# Fitting a helical minibinder to a putative bacterial enzyme

A loop histidine, with arginines close by, lay at the heart of the binding site on the target, a putative enzyme from Alphaproteobacteria. The binder was a 90-residue miniprotein. All structures and binding outcomes described here were computed, not measured.

Target sequence: MKQLLLLRHAKSSWDDPKLADFDRPLAPRGLKTAPLIGRELARRGWLPELALVSPALRTRDTWRLVSAELPKHLPAEFAETLYEATAATVLARVRQAKATSLLVVGHNPGLQHFALRLAGAGSDADVFREIEAKFPTAALARFTIDGDWANLDFGDARLTHCIRPKELH

Starting binder sequence: MSKREEYDEYMEELEKEGYAMEKAVYEELQDRVEEGKITERELRRLYEQFDDEIEDYIDEADDYEDNPEDFEFPDSSELRDMARDFLAER

Co-folded model of the target and the binder:
Amino acid sequence: MKQLLLLRHAKSSWDDPKLADFDRPLAPRGLKTAPLIGRELARRGWLPELALVSPALRTRDTWRLVSAELPKHLPAEFAETLYEATAATVLARVRQAKATSLLVVGHNPGLQHFALRLAGAGSDADVFREIEAKFPTAALARFTIDGDWANLDFGDARLTHCIRPKELH
Amino acid sequence: MSKREEYDEYMEELEKEGYAMEKAVYEELQDRVEEGKITERELRRLYEQFDDEIEDYIDEADDYEDNPEDFEFPDSSELRDMARDFLAER
């Protein structure tokens, strides 16, 4: 059984309108919330072995802050295709993974759409409705998968949890 | 109803309305892609920008969680106005 964790980057800043979107940094609120998500992963024992991370500054910094709170180093692969990826593009990249516990750090709307389309039989209906309603910055969705990554398709994963930063102390 | 209870209800409705406006904006942007007015990449960037504006608005209200007695309830149409203005400017 494999674990898939989907994390939308933490709150980013629009303070400097001259920055390219790729270079927008985290906002102060995002700097505060990303470590909380990392601590929650550690507390629950939901430990990824590998992160697939969009190379945008906001997604890289979200991964860095989350990783700093984990008990072991979390290696990352920075994938250009994850920058503003569609659901299909995220699936294609996940299919190439070899780790048994995987974290993806990405962007909406593609990441939210991926979560909703990936959820299949045995998924928690209340969690599905929460994600369908909103998947805010620094929200994390957790799936379990019984097969190989290479054969993963939409509808094949069991959605188990969604964590939102406002729920964390 | 206490101020705490009014605030909690307001925040629940605010998040619900924010979601509704994000969906409405996304659907309009999809129509513009189908009409050839913007690309799919432009849709995703515009949607993320609007989502961030809605989150900023909600975050300002959420900052009163520990002192709701200081919160001033805004006009109920403000999120709809934000969505309308966002789409009109783009």

The binder's second helix made most of the initial contacts. Its E48 hydrogen-bonded to that histidine, target H9, within a row of acidic binder residues facing target R8, K11, R24, R29 and R58. The first helix contributed E15, Y19 and Y26. Each trial mutated the best binder so far, the incumbent, and was compared with it. Mutations were carried forward only where stated.

## Trial 1: Y26F/D62E

In predicted binding, the Y26F/D62E variant was essentially unchanged. On helix 1, phenylalanine rested against target P109 and H113 as tyrosine had, suggesting that the hydroxyl was dispensable. On helix 2, the longer acid at position 62 exchanged a salt bridge with target R29 for one with K166.

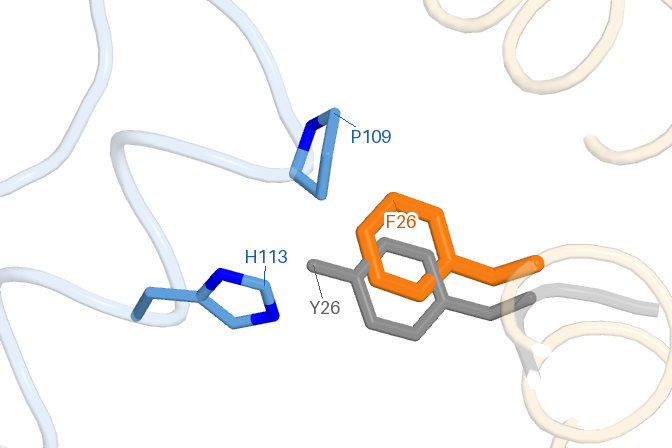
Y26F beside target P109 and H113, with the old side chain gray, the new one orange and target residues blue. Dashes in these pictures mark polar contacts in a single prediction; the description keeps to bonds found in a majority of the models.

## Trial 2: E15Q

The binder was altered by E15Q, and its modelled grip stayed about the same. The neutral amide on helix 1 only grazed target K166, formerly a salt-bridge partner. That ion pair apparently contributed little, or a new one between binder D51 and target K134 compensated.

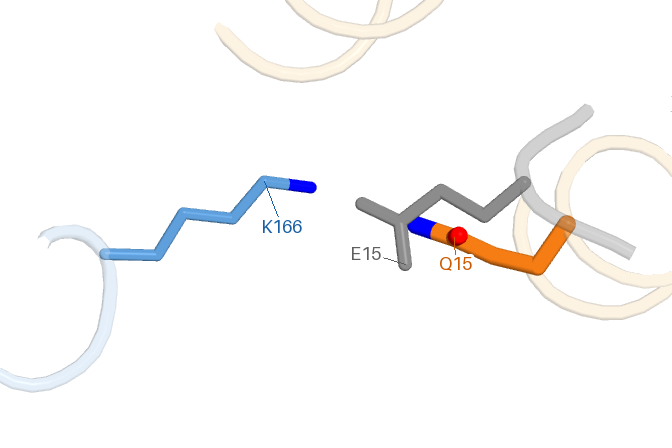
E15Q beside target K166.

## Trial 3: Y19L/E55Y

Y19L/E55Y merited attention because it greatly impaired predicted binding. Binder Y19 had contacted target E132 and A133, while E55 on helix 2 had paired with target R8 and K11 and hydrogen-bonded to T137. The variant could not be placed reliably. Losing the carboxylate was a plausible cause, but neither mutation was isolated.

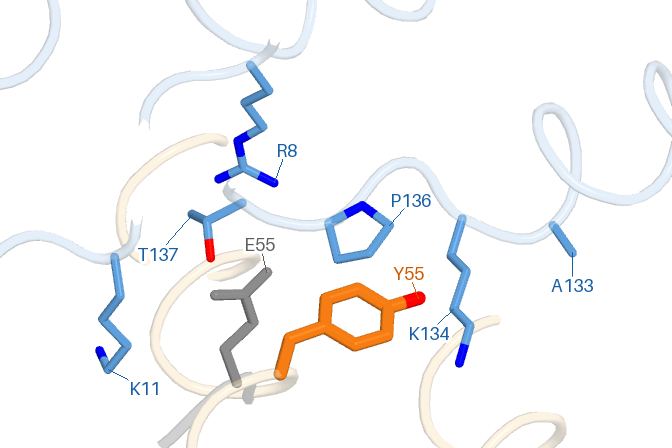
E55Y among target R8, K11, P136 and T137.

## Trial 4: R44Y

The R44Y variant showed improved binding in the model and became the incumbent. On helix 2, arginine had hydrogen-bonded to the backbone of target E84 and lain against T86 and P109. Tyrosine gave up that bond but packed against all three, suggesting that this patch suited a broad ring better than a flexible cation.

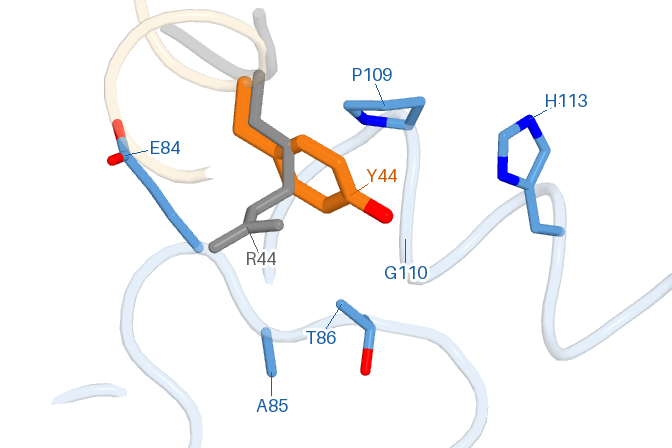
R44Y with target E84, A85, T86, P109 and G110.

## Trial 5: Y19Q/E53K

Engineered into the incumbent, Y19Q/E53K tightened predicted binding, and both mutations were kept. Glutamine retained tyrosine's contact with target A133 and added a hydrogen bond to its backbone. On helix 2, lysine reached target W14, whereas E53 had lacked a steady partner. Binder E48 also gained bonds to target R8 and H107, leaving R24 and the like-charged D21. The credit could not be divided between the mutations.

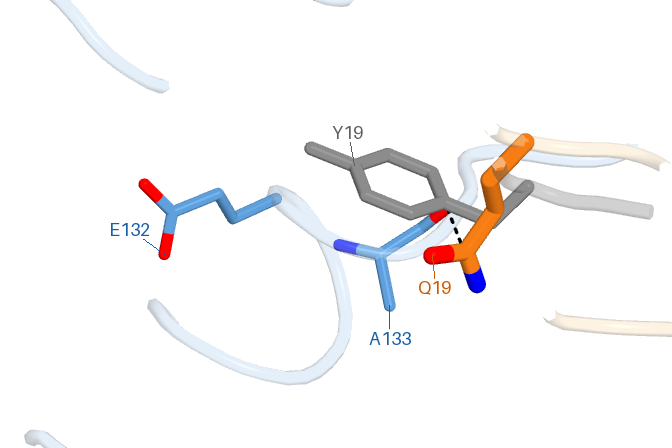
Y19Q beside target E132 and A133.

## Trial 6: D52Y/D56S

In computed binding, the D52Y/D56S variant was impaired. On helix 2, Y52 lay against target K11 and W14 but lacked aspartate's salt bridges to R8 and R24. Binder S56 replaced a salt bridge to target K11 with a hydrogen bond. Packing apparently did not repay the removal of two charges from opposite a basic surface.

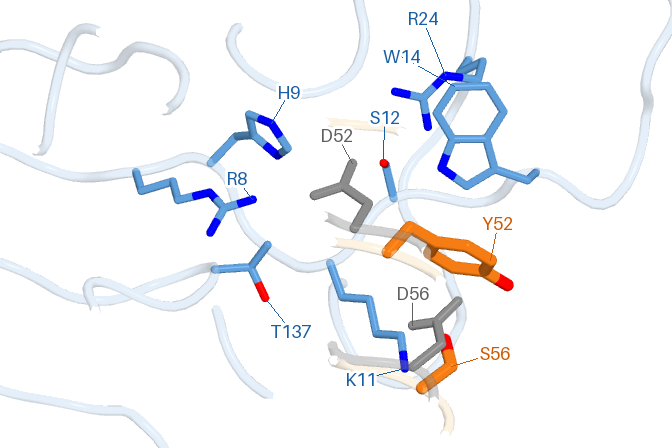
D52Y/D56S with target R8, K11, W14 and R24.

## Trial 7: E48K/D52L

The binder was altered by E48K/D52L, and its predicted grip loosened drastically, leaving no dependable docking arrangement. Binder E48 had engaged target R8, R58, H9, H107 and N108, and binder D52 had paired with target R8 and R24. Lysine probably met repulsion among the arginines, while leucine could not complement their charge.

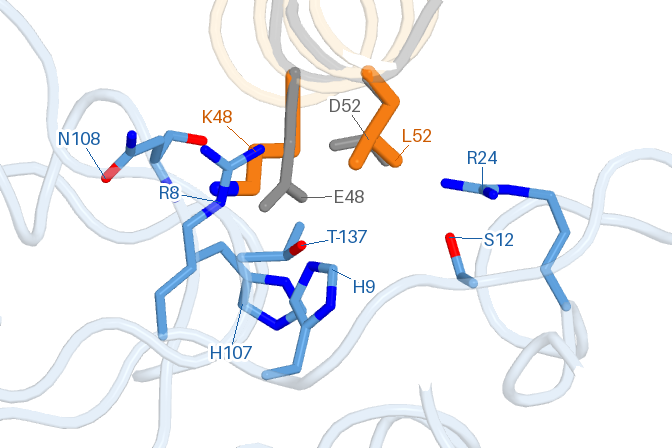
E48K/D52L laid onto the incumbent's pose, near target R8, H9, R24 and H107.

## Trial 8: E55N

E55N deserved a look because it weakened predicted binding. Glutamate had formed salt bridges with target R8 and K11 and hydrogen bonds with both the backbone and side chain of T137. Asparagine lost all of these and merely brushed target K134, probably lacking the necessary reach as well as the charge.

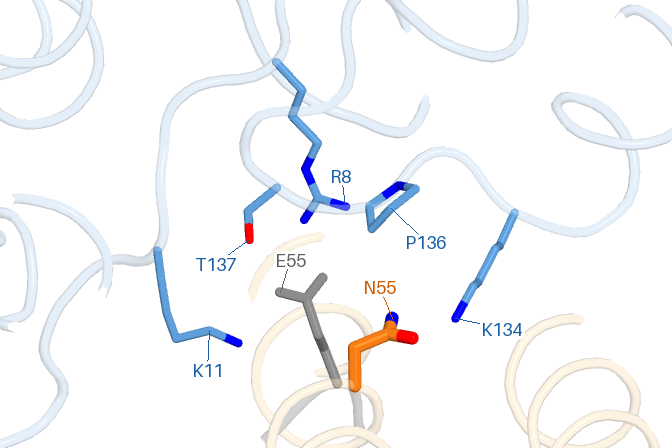
E55N among target R8, K11, K134 and T137.

## Trial 9: Q49L

The Q49L variant showed reduced binding in the model. Leucine on helix 2 still touched target W14 but lost glutamine's packing and hydrogen bond with target D21. Despite the aromatic neighbour, this position appeared to benefit from a polar tip.

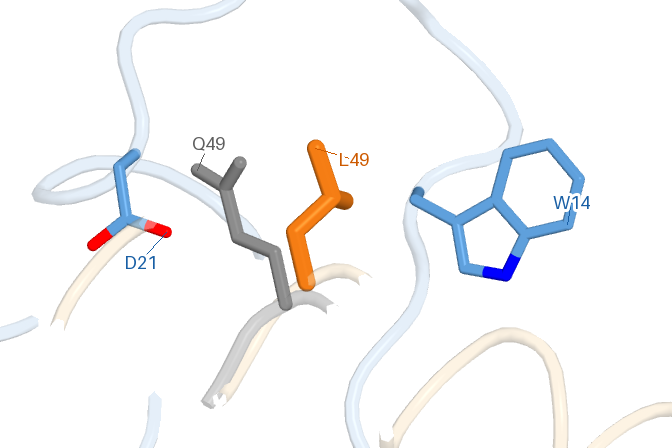
Q49L beside target W14 and D21.

## Trial 10: Q19Y/R41K

Introduced into the incumbent, Q19Y/R41K loosened predicted binding. Tyrosine hydrogen-bonded to the target backbone at E132 instead of A133. On helix 2, K41 kept arginine's bond to the backbone of target Y83 but lost its salt bridge with E84. Binder E48 also lost target R8 and H107. Either mutation could have been responsible.

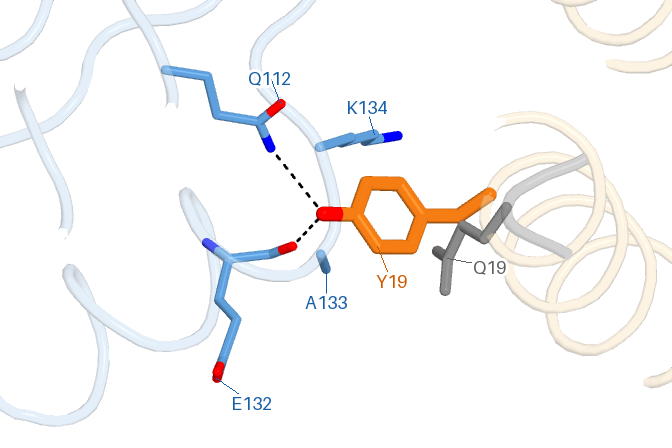
Q19Y near target E132, A133 and K134.

## Trial 11: Q19L/R45N

In predicted binding, the Q19L/R45N variant was severely impaired. Leucine could not make glutamine's hydrogen bond and scarcely reached target A133. On helix 2, N45 stayed against target D21 and E84, but a hydrogen bond replaced arginine's salt bridge to E84. This acidic patch may have preferred a cation, although the leucine confounded that reading.

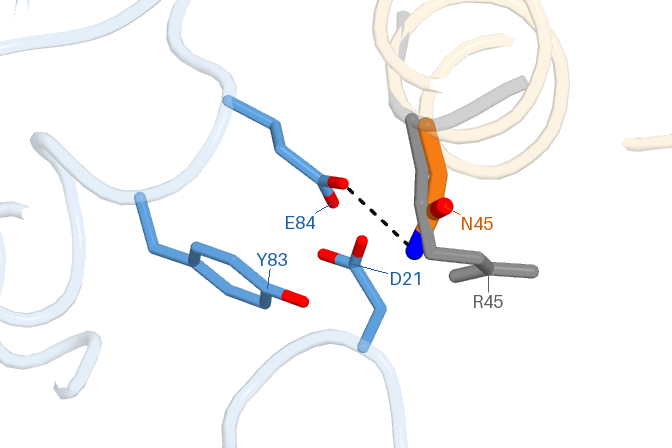
R45N beside target D21, Y83 and E84.

## Trial 12: Q49M/D63R

The binder was altered by Q49M/D63R, and its modelled grip slackened. Methionine, like leucine before it, kept target W14 and lost D21. Farther along helix 2, reversing the charge at position 63 removed a salt bridge to target R29 and supplied no lasting contact. Both losses plausibly contributed.

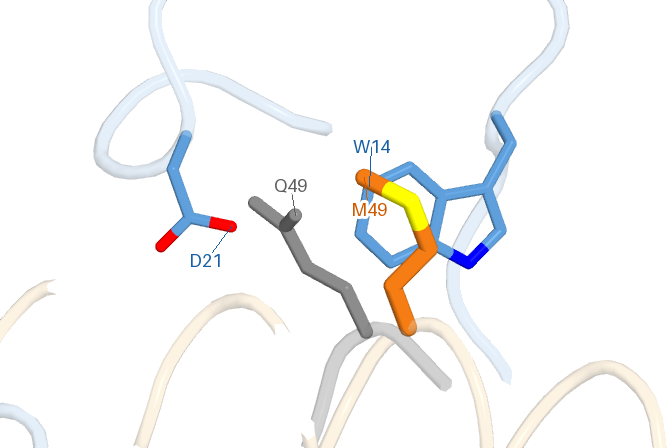
Q49M beside target W14 and D21.

## Trial 13: Y47A/K53E

Y47A/K53E was of interest because it sharply reduced predicted binding. No trustworthy model of the complex emerged. On helix 2, Y47 had covered target P109 and binder K53 had leaned on target W14. Removing the ring and reversing the charge may have eliminated two separate supports at once.

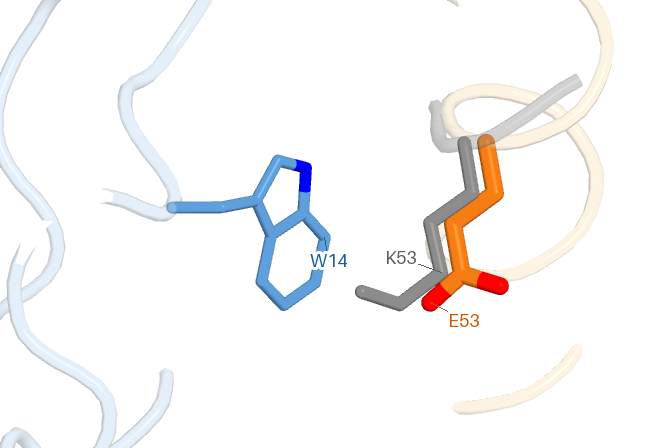
K53E laid onto the incumbent's pose, beside target W14.

## Trial 14: Y44R/K53E

The Y44R/K53E variant showed much weaker computed binding. Arginine recovered its bond to the backbone of target E84 but lacked tyrosine's packing against A85 and G110, while glutamate withdrew from target W14. This double reversion agreed with trial 4, without establishing the lysine's separate worth.

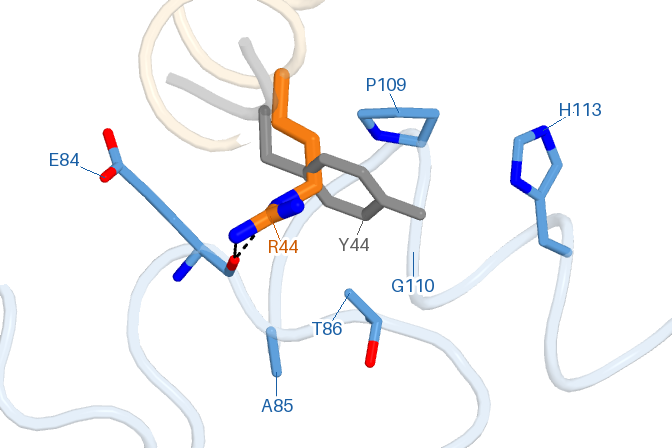
Y44R with target E84, A85, T86, P109 and G110.

## Trial 15: Q49Y/D56I

Built into the incumbent, Q49Y/D56I loosened predicted binding. Tyrosine was another replacement for Q49 that retained target W14 and forfeited D21. Isoleucine only skimmed target K11 and W14, where aspartate had formed an ion pair with K11. Trading polar bonds for hydrophobic bulk again seemed unprofitable.

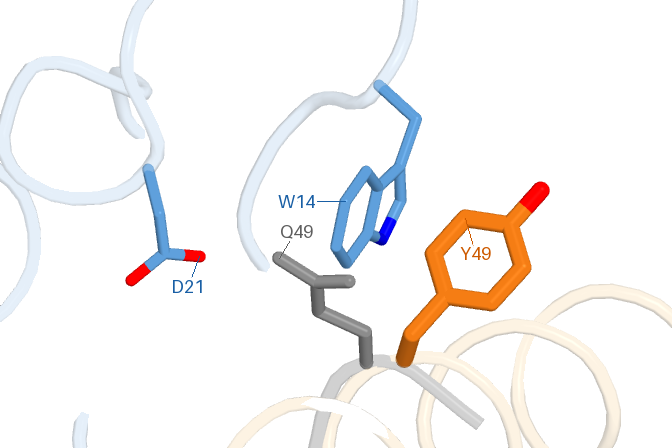
Q49Y beside target W14 and D21.

## Trial 16: Q19N/E48D

In predicted binding, the Q19N/E48D variant was improved, and it became the incumbent. Each side chain shortened by one methylene. Asparagine lost the hydrogen bond to target A133, whereas aspartate preserved the salt bridges to target R8 and R58 and the hydrogen bonds to H9, H107 and the N108 backbone.

Elsewhere, binder E22 replaced E15 as the partner of target K134, and binder Y47 and D51 gained packing against target N108 and R8, respectively. Binder D52 lost its bridges to target R8 and R24. Shorter side chains may have let the helices seat more closely, but these mixed changes did not clearly explain the gain.

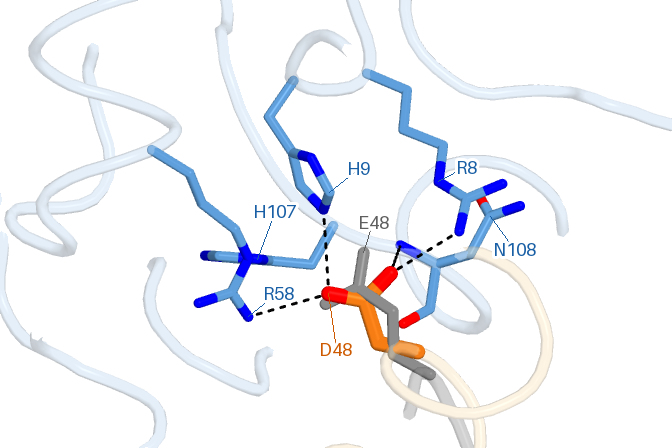
E48D among target R8, H9, R58, H107 and N108.

## Trial 17: D51L/K53Q

The binder was altered by D51L/K53Q, and its predicted grip weakened greatly. On helix 2, D51 had formed a salt bridge with target R8 and a hydrogen bond with N108; leucine hardly met either. Glutamine maintained lysine's contact with target W14, so the lost aspartate was the likelier, though unproven, cause.

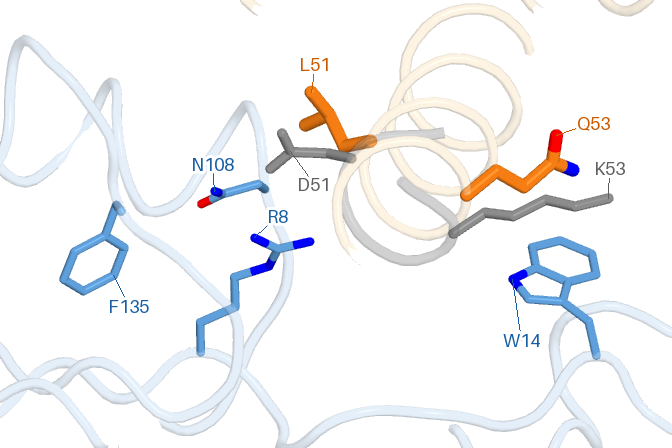
D51L/K53Q with target R8, W14, N108 and F135.

## Trial 18: E55H

E55H repaid inspection because it severely impaired predicted binding. Histidine rested on target P136, losing glutamate's contact with K11 and its hydrogen bonds to T137. Binder D48 also lost its bond to target H9. Since E55 made no salt bridges in this incumbent, the result suggested that its bonds to the threonine helped position the helix.

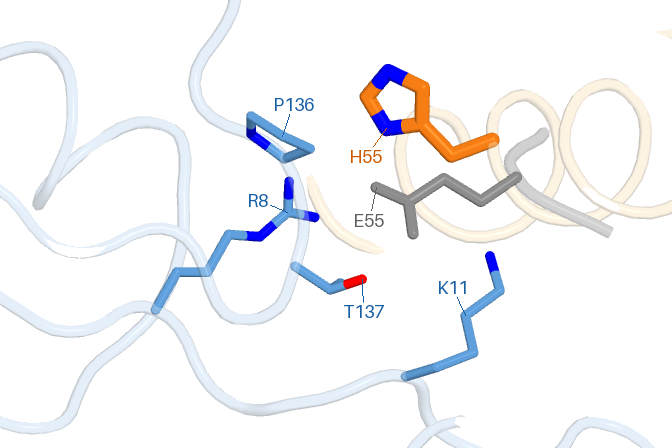
E55H among target R8, K11, P136 and T137.

## The resulting design

The best design came from trial 16 and carried Y19N/R44Y/E48D/E53K relative to the start. It was predicted to bind far better than the starting binder, with a confidently modelled interface.

Final binder sequence: MSKREEYDEYMEELEKEGNAMEKAVYEELQDRVEEGKITERELYRLYDQFDDKIEDYIDEADDYEDNPEDFEFPDSSELRDMARDFLAER

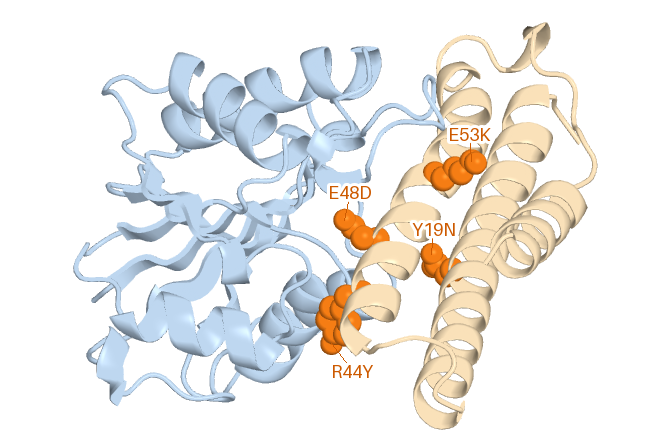
The final complex, with the target pale blue, the binder pale orange and side chains differing from the start as orange spheres.

## What the target wanted from a binder

The predictions favored a helix carrying carboxylates toward the target's basic centre and neighbouring loops: binder D48 at target R8, R58, H9 and H107, binder D51 at target R8, and binder E55 at target T137. Binder D52, D56, D59 and D63 extended the acidic row toward target K11 and R29. Among these acids, only E55 was tested alone.

Around that row, the favored design placed aromatic Y26, Y44 and Y47 against target P109, with the clearest evidence for Y44. Binder R41 and R45 complemented target E84, binder Q49 offered an amide to target D21, and binder K53 lay against target W14. Small amides at binder position 19 accompanied both paired improvements, whereas leucine there appeared only in much poorer variants.

The predictions disfavored variants that neutralized or reversed the contacting acids of helix 2, removed the rings at binder positions 44 or 47, or put hydrophobic side chains at position 49.